# Fitting a nanobody to a TfoX N-terminal domain

A proline, its side chain closed into a small nonpolar ring, sits beside a methionine in the site this nanobody faces. The target is a TfoX N-terminal domain-containing protein from unclassified Chloroflexota. Every structure and binding effect described here comes from computation, with nothing measured.

Target sequence: MPYNLNLAQRIREILGVRSGLIEKKMFGGVGFLINGNMSCGVLGNDLIVRVGPDRNVSALSQAFAMPFLAPGGKPMAGWVLVALEGLQNDQDLQRWVEQGNEYAQSLPEKK

Starting nanobody: QVQLQESGGGLVQPGGSLRLSCAASGTSSSLSAAGWYRQAPGKERELVASIQNSGLTYYAESVEGRFTISRDNVKNTLYLQMNSLKPEDTAMYYCRDIRRNSWGQGTQVTVSS

Here is the predicted structure of the unmutated complex.
């Protein structure tokens, strides 16, 4: 099945039009990159967020947050999945998306 | 509404073992994505181990190779086998049904030399 199109649209509305934003296909879903750095995306019904390694432990303790595991079950430090059940409120989605944006913007630009 | 009750904690010497159980009630379905978290005094609660609906498991680096998470869908129970326990493992241990965002009340594990 494709990824949750409504969730992706909600993310687009939060991100708006901004310099350096690219939407890109990924692992049966969609990713949003800022200046070439992954910020967040949709994988199935879950939000994937790049919070960065320093925030990994605290993010994983938050409601509805889960480890992101690459194919083959390898954990990816600094990446979390957030279940759709925790994203019903637009403010909750916005808080997660902003974390991904902050981290992606903190990284050197990729070309 | 799911209710979660942990058991199996206690006082143990370094190098010992404990098996924690988390019985789920209030639902006939299996636990969804589920995990064990721990909180030591003055520290933030941290994910120790989780198991996805698929059966894929995750372990915090500090417990990898020593702890094993498992799930019995017939008994609707989550387990954490803890081997080679260290004083640093001393904490209140909580189970969680992640997609329902439900927590148990916790069970204390104390590893004391």
């Amino acid at each position: 099945m494709p990824y949750n199109l409504n969730l992706a649209q909600r993310i687009r509305e939060i991100l708006g039009v901004r310099s350096g934003l690219i939407e890109k296909k990924m692992f049966g879903g969609v990713g949003f990159l800022i200046n070439g750095n992954m910020s967040c995306g949709v994988l199935g019904n879950d939000l994937i967020v790049r919070v960065g390694p320093d925030r990994n432990v605290s993010a994983l303790s938050q409601a509805f947050a889960m480890p992101f595991l690459a194919p083959g079950g390898k954990p990816m430090a600094g990446w979390v999945l957030v279940a759709l059940e925790g994203l019903q409120n637009d403010q909750d989605l916005q808080r997660w998306v902003e974390q991904g944006n902050e981290y992606a913007q903190s990284l050197p630009e990729k070309k | 509404q799911v209710q979660l009750q942990e058991s199996g904690g206690g006082l143990v010497q370094p190098g010992g073992s404990l098996r924690l159980s988390c019985a789920a009630s209030g639902t006939s379905s299996s636990l969804s994505a589920a995990g064990w978290y721990r909180q030591a005094p003055g520290k933030e609660r941290e994910l120790v181990a989780s198991i996805q609906n698929s059966g894929l498991t995750y372990y915090a680096e500090s417990v990898e190779g020593r702890f094993t998470i498992s799930r019995d869908n017939v008994k609707n129970t989550l387990y954490l086998q803890m081997n080679s326990l260290k004083p640093e493992d001393t904490a209140m241990y909580y189970c969680r049904d992640i997609r329902r965002n439900s927590w148990g009340q916790g069970t204390q594990v104390t590893v004391s030399s």

Residues are numbered sequentially along each chain, without an antibody numbering scheme. At the outset, the binder's framework Leu47 and CDR2 Tyr58 rest against that proline, target Pro67. In CDR3, Ile98 lies on target Phe64 and Met66, while Arg99 forms salt bridges with target Asp46 and Glu85. Each round modifies the working design, the best so far, and is compared with it.

## CDR2 and its neighbours

With N53E in place in round 1, predicted binding is stronger. Neither asparagine nor glutamate at this CDR2 position touches the target steadily, and binder Arg99 actually loses target Ala83 and Glu85, so the contacts do not explain the gain. Glu53 is carried forward.

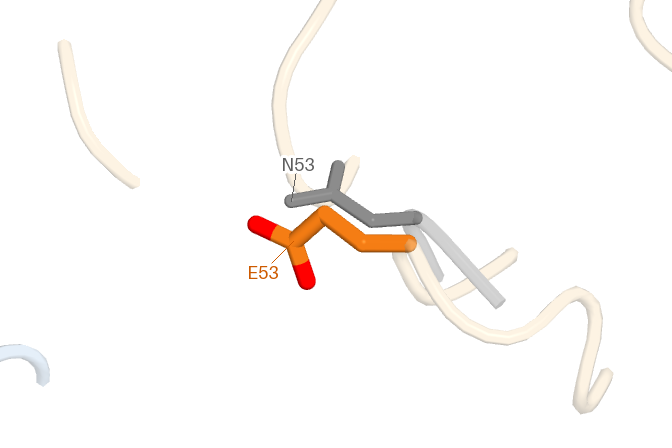
N53E, with no target residue near enough to draw; close-ups show old side chains in gray, new ones in orange and target residues in blue. Dashes in these pictures mark polar contacts in a single prediction; the description keeps to bonds found in a majority of the models.

Introduced together in round 2, L56V, I98H and R99K severely impair predicted binding. Previously, binder Leu56 lay against target Leu69, Ile98 against Phe64 and Met66, and Arg99 against Asp46 and Met66. The variant cannot be placed reliably. Polar histidine may suit that greasy patch poorly, but no one substitution can be blamed.

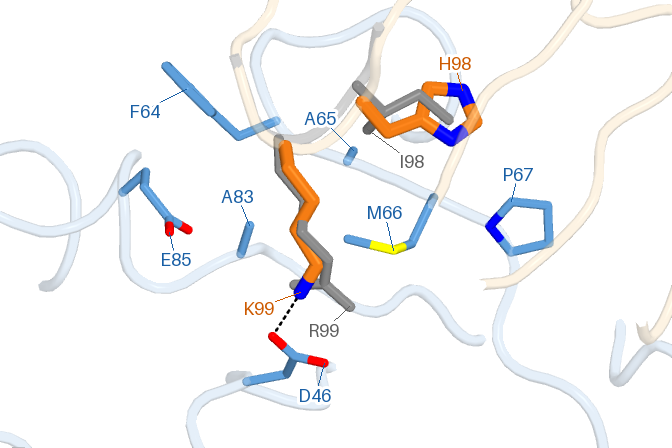
R99K and I98H near target Asp46, Phe64 and Met66.

Round 3's variant, T57Y, has lower predicted affinity. Like threonine, this CDR2 tyrosine only grazes target Leu69 and Gly73. Binder Glu44 gains contact with target Val57 and Ser58, and Gln52 with Leu69, which leaves the decline unexplained. Thr57 stays.

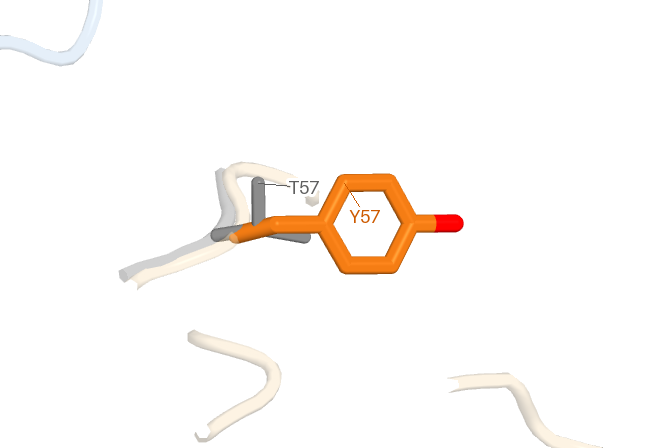
T57Y, with no target residue near enough to draw.

Bearing Y58V and R100Y in round 4, the binder is expected to bind far less strongly. Its Tyr58 had spanned target Pro67, Leu69 and Pro75, whereas CDR3 Arg100 only brushed Phe64. No dependable pose emerges. Short, branched valine may cover the prolines poorly, though the new tyrosine could also be responsible.

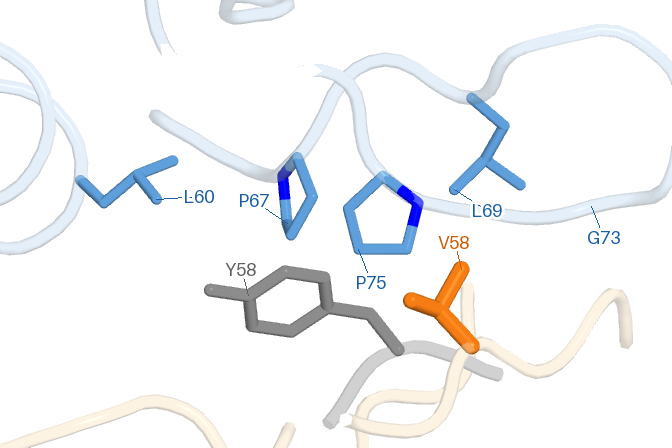
Y58V near target Pro67, Leu69 and Pro75.

## CDR3 and the Phe64–Met66 patch

In round 5, S50V, R96F and I98L together appear to impair modelled binding greatly. Binder Val50, like the CDR2 serine it replaces, scarcely reaches target Pro67. Phe96 cannot reproduce arginine's hydrogen bond to the target Gln62 backbone and merely skims Ala65. Leu98 adds target Ala65 and Ala83, and Arg99 regains Glu85, but binder Leu47 leaves target Leu60 and Leu56 leaves Leu69. Extra packing in one place may not repay losses elsewhere.

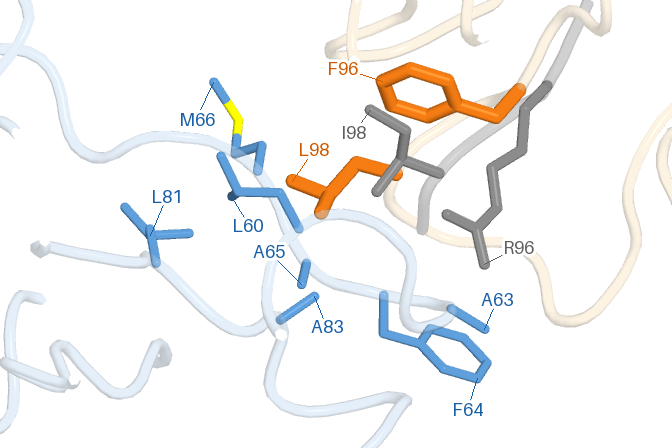
I98L and R96F near target Leu60, Phe64, Ala65 and Met66.

Predicted engagement of the target wanes sharply with I98R and R99S in round 6, and the binder's placement becomes uncertain. The pair puts a charge where isoleucine met target Phe64 and Met66, and removes the one paired with Asp46. Moving arginine along by one position seems a poor match for this surface.

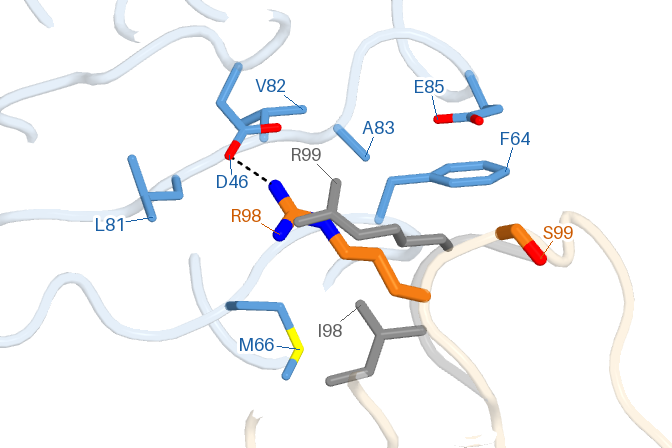
I98R and R99S near target Asp46, Phe64 and Met66.

With R96T, R99W and N101V in round 7, predicted binding is much weaker. The original side chains supplied the hydrogen bond to target Gln62, the salt bridge to Asp46 and packing on Ala63 and Phe64, respectively. No convincing complex is found, perhaps because so much of CDR3's polar character goes at once.

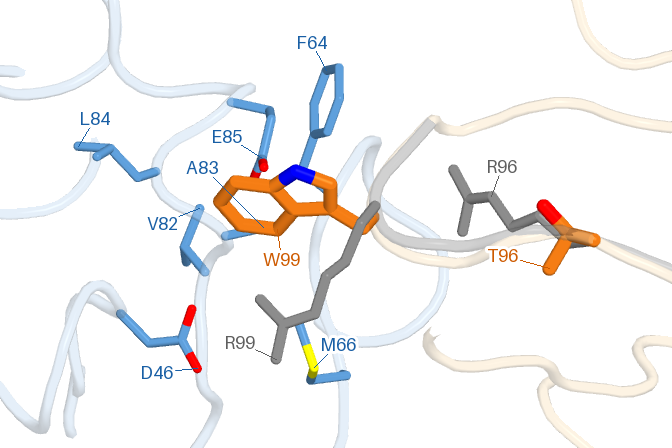
R99W and R96T, laid onto the earlier design's pose, near target Asp46, Phe64 and Met66.

Round 8 combines Y58T, R99G and N101D, which greatly impair predicted binding. These alter the binder's contacts with the target prolines, Asp46 and the Ala63–Phe64 loop simultaneously. With no trustworthy pose, their effects cannot be separated. The working design still carries only N53E.

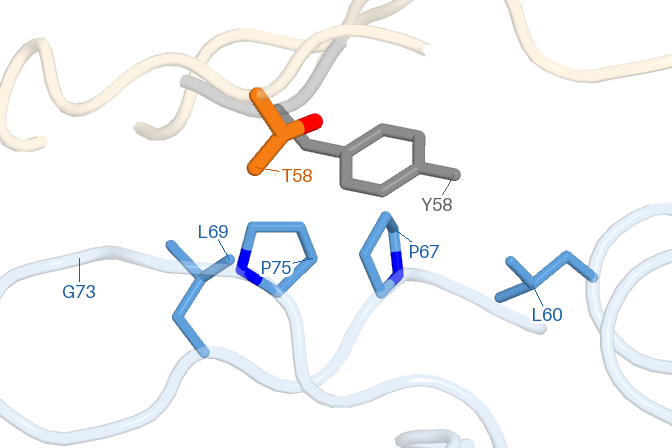
Y58T near target Pro67, Leu69 and Pro75.

The R99K variant of round 9 has similar predicted affinity. Lysine loses the salt bridge to target Asp46 but stays on Met66 and reaches Ala83 and Glu85. A long, positive side chain may be enough beside these acids, even without that particular bridge. The result also suggests that R99K alone does not account for round 2. Arg99 is retained.

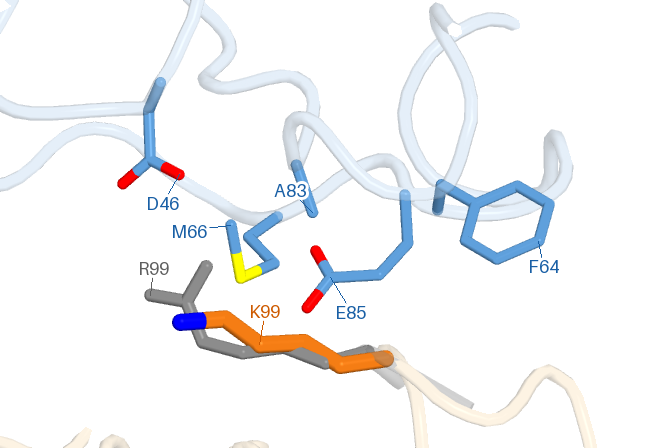
R99K near target Asp46, Met66, Ala83 and Glu85.

Carrying I98F and N101D in round 10, the binder is predicted to bind more strongly. Phe98 gives up target Phe64 but stays on Met66, whose sulfur-containing side chain is a natural partner for an aromatic ring. Asp101 keeps target Ala63 and Phe64 and adds a hydrogen bond to the Phe64 backbone. Binder framework Tyr37 now meets target Leu60 and Ser61, hydrogen bonding to the Leu60 backbone. The substitutions share the credit, and both enter the working design.

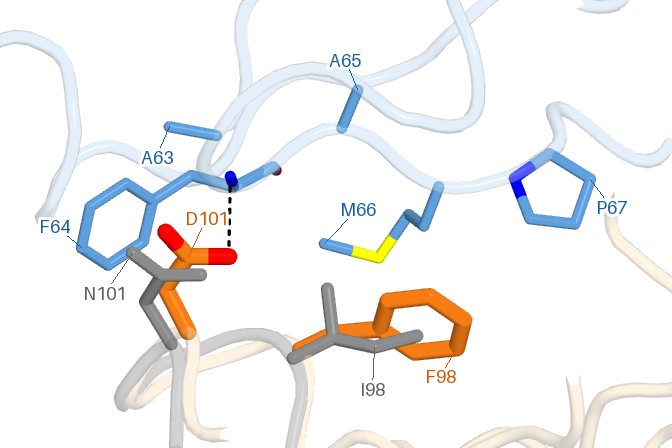
I98F and N101D near target Ala63, Phe64 and Met66.

In round 11, E53D, L56E and F98L appear to weaken computed binding considerably. Binder position 53 still has no steady partner, Glu56 only brushes the target Gly73 region where leucine had packed, and Leu98 remains on Met66. Binder Gln52 gains a hydrogen bond to the target Pro67 backbone, but Tyr37 loses its packing on Leu60. Arg96 trades the bonds it has by now formed to the Leu60 and Ala65 backbone for one to Ser61. This rearrangement may be costly, though its source is unresolved.

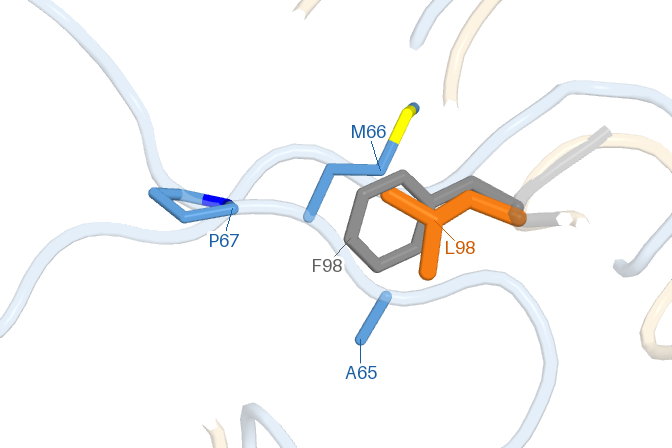
F98L near target Ala65, Met66 and Pro67.

## The surface around Pro67

Modelled engagement persists about unchanged with Q52L in round 12. Glutamine and leucine at this CDR2 position both rest on target Leu69, so a more hydrophobic side chain seems to add little by itself here. Gln52 stays.

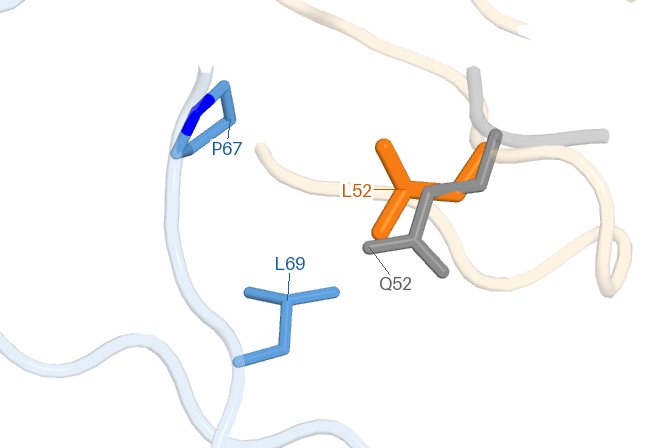
Q52L near target Pro67 and Leu69.

With D101I in round 13, predicted binding is far weaker. This CDR3 isoleucine still touches target Phe64 but loses Ala63, and its side chain cannot hydrogen bond to the backbone. In the framework, Tyr37 loses its packing on target Leu60, Glu44 leaves Val57, and the Arg45 backbone loses its bond to Ser61. Arg99's return to Ala83 and Glu85 does not compensate. Asp101, which is kept, probably helps seat the whole binder.

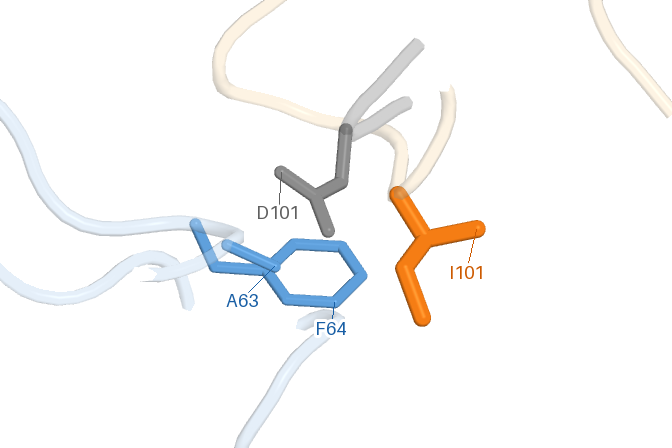
D101I near target Ala63 and Phe64.

When introduced in round 14, S50A improves predicted binding. Serine hardly touched target Pro67, whereas alanine settles against it. Removing a hydroxyl beside a nonpolar ring plausibly allows a closer fit. The larger valine of round 5 made little contact there, albeit alongside other substitutions. Ala50 joins the working design.

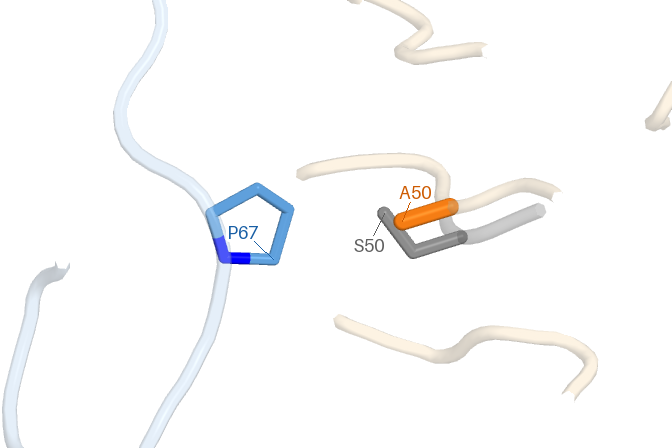
S50A near target Pro67.

The round 15 variant, with Q52L, L56G and Y58D, has higher predicted affinity. Binder Leu52 now covers target Pro67 as well as Leu69. Gly56 gives up Gly73 and only grazes Leu69, while Asp58 keeps Pro67 and Pro75 but releases Leu69. Trimming the neighbours may let Leu52 lie closer, since Q52L alone made little difference earlier. A ring at position 58 is evidently dispensable in this setting. All three are carried forward.

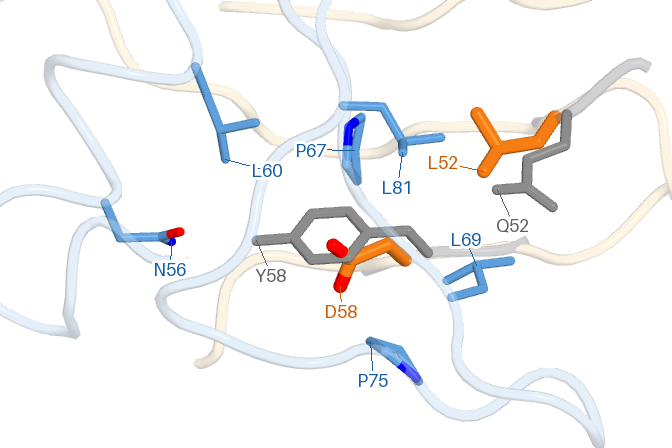
Y58D and Q52L near target Pro67, Leu69 and Pro75.

Bearing T57I in round 16, the binder is expected to bind with much the same strength. Threonine skims target Leu69, Gly73 and Pro75, and isoleucine similarly skims Leu69 and Pro75. As with tyrosine earlier, no firm contact develops, so Thr57 remains.

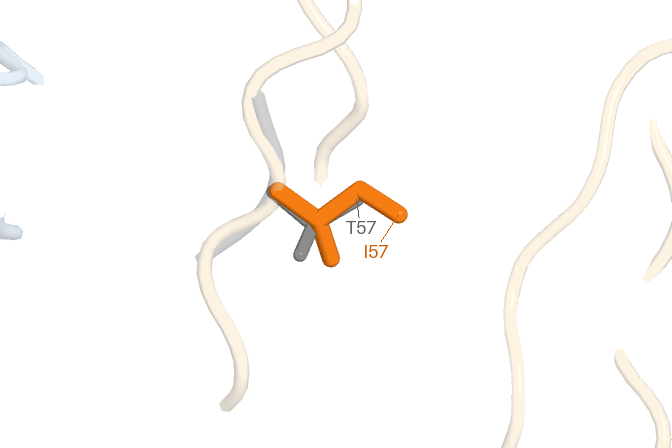
T57I, with no target residue near enough to draw.

## CDR3 between Met66 and Asp46

F98K, in round 17, appears to impair predicted binding drastically. Binder Phe98 had been lying across target Met66 and Pro67, and with lysine no credible pose is found. This isolated substitution suggests that the nonpolar patch tolerates a charge poorly, consistent with the arginine of round 6. Phe98 stays.

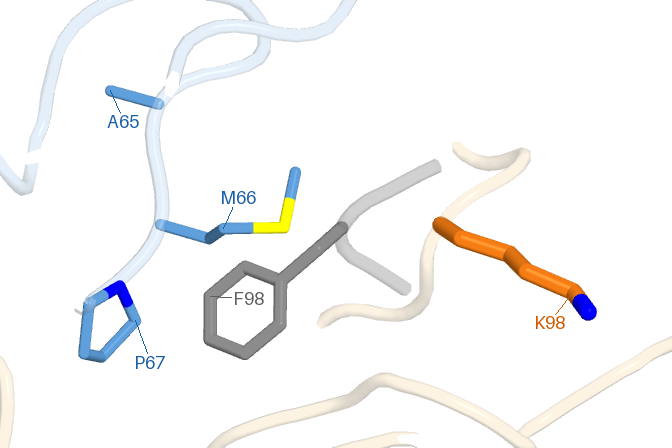
F98K, laid onto the earlier design's pose, near target Ala65, Met66 and Pro67.

Predicted engagement wanes with R99I in round 18. Isoleucine loses both target Asp46 and Met66 and only just reaches Phe64. Since lysine was tolerated, length and positive charge probably matter more than arginine itself. Arg99 is kept.

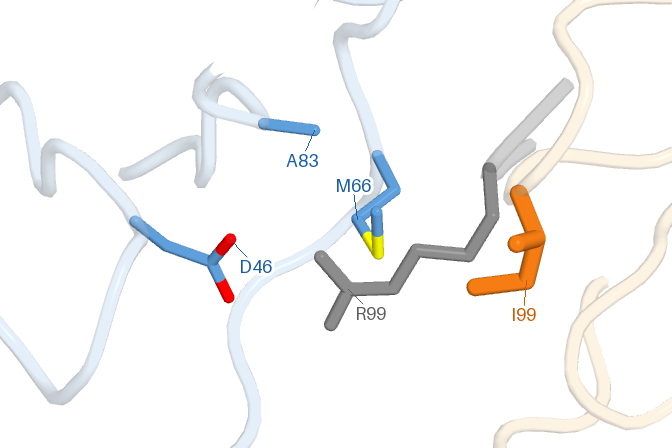
R99I near target Asp46, Met66 and Ala83.

## What this target wants from a binder

The best design overall is that of round 15, carrying S50A, Q52L, N53E, L56G, Y58D, I98F and N101D. Its predicted binding is far stronger than the starting nanobody's, and its interface is modelled with confidence.

Final nanobody: QVQLQESGGGLVQPGGSLRLSCAASGTSSSLSAAGWYRQAPGKERELVAAILESGGTDYAESVEGRFTISRDNVKNTLYLQMNSLKPEDTAMYYCRDFRRDSWGQGTQVTVSS

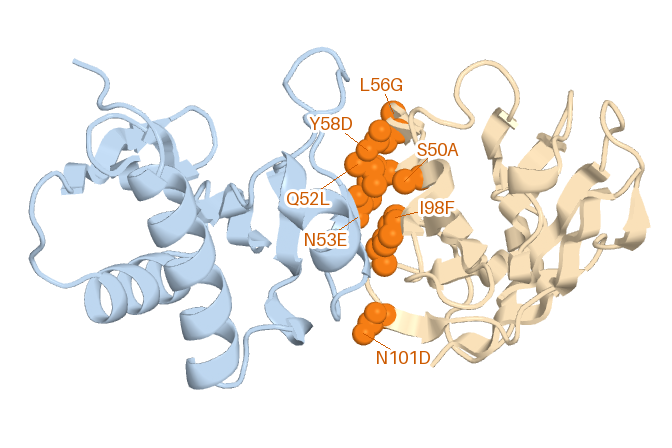
The final complex, with the target pale blue, the binder pale orange and the side chains that differ from the start as orange spheres.

The predictions favor nonpolar cover for target Met66, Pro67 and Leu69: a hydrophobic ring at binder position 98, a small alanine at 50, and leucine at 47. Leu52 is favored in company with Gly56 and Asp58, the last of which reaches target Pro75.

Around that patch, they favor polar groups that meet the target's backbone. Binder Asp101 bonds to Phe64, Arg96 to Leu60, Gln62 and Ala65, and Tyr37 to Leu60, although only position 101 is tested alone. Framework Glu44 and Arg45 add contacts with the target helix at Val57 and Ser61. Position 99 prefers a long, positive side chain near target Asp46, and Glu53 helps for no visible reason.

The predictions argue against a positive charge at binder position 98, a branched hydrocarbon at 99 or 101, and a bulky ring at 57.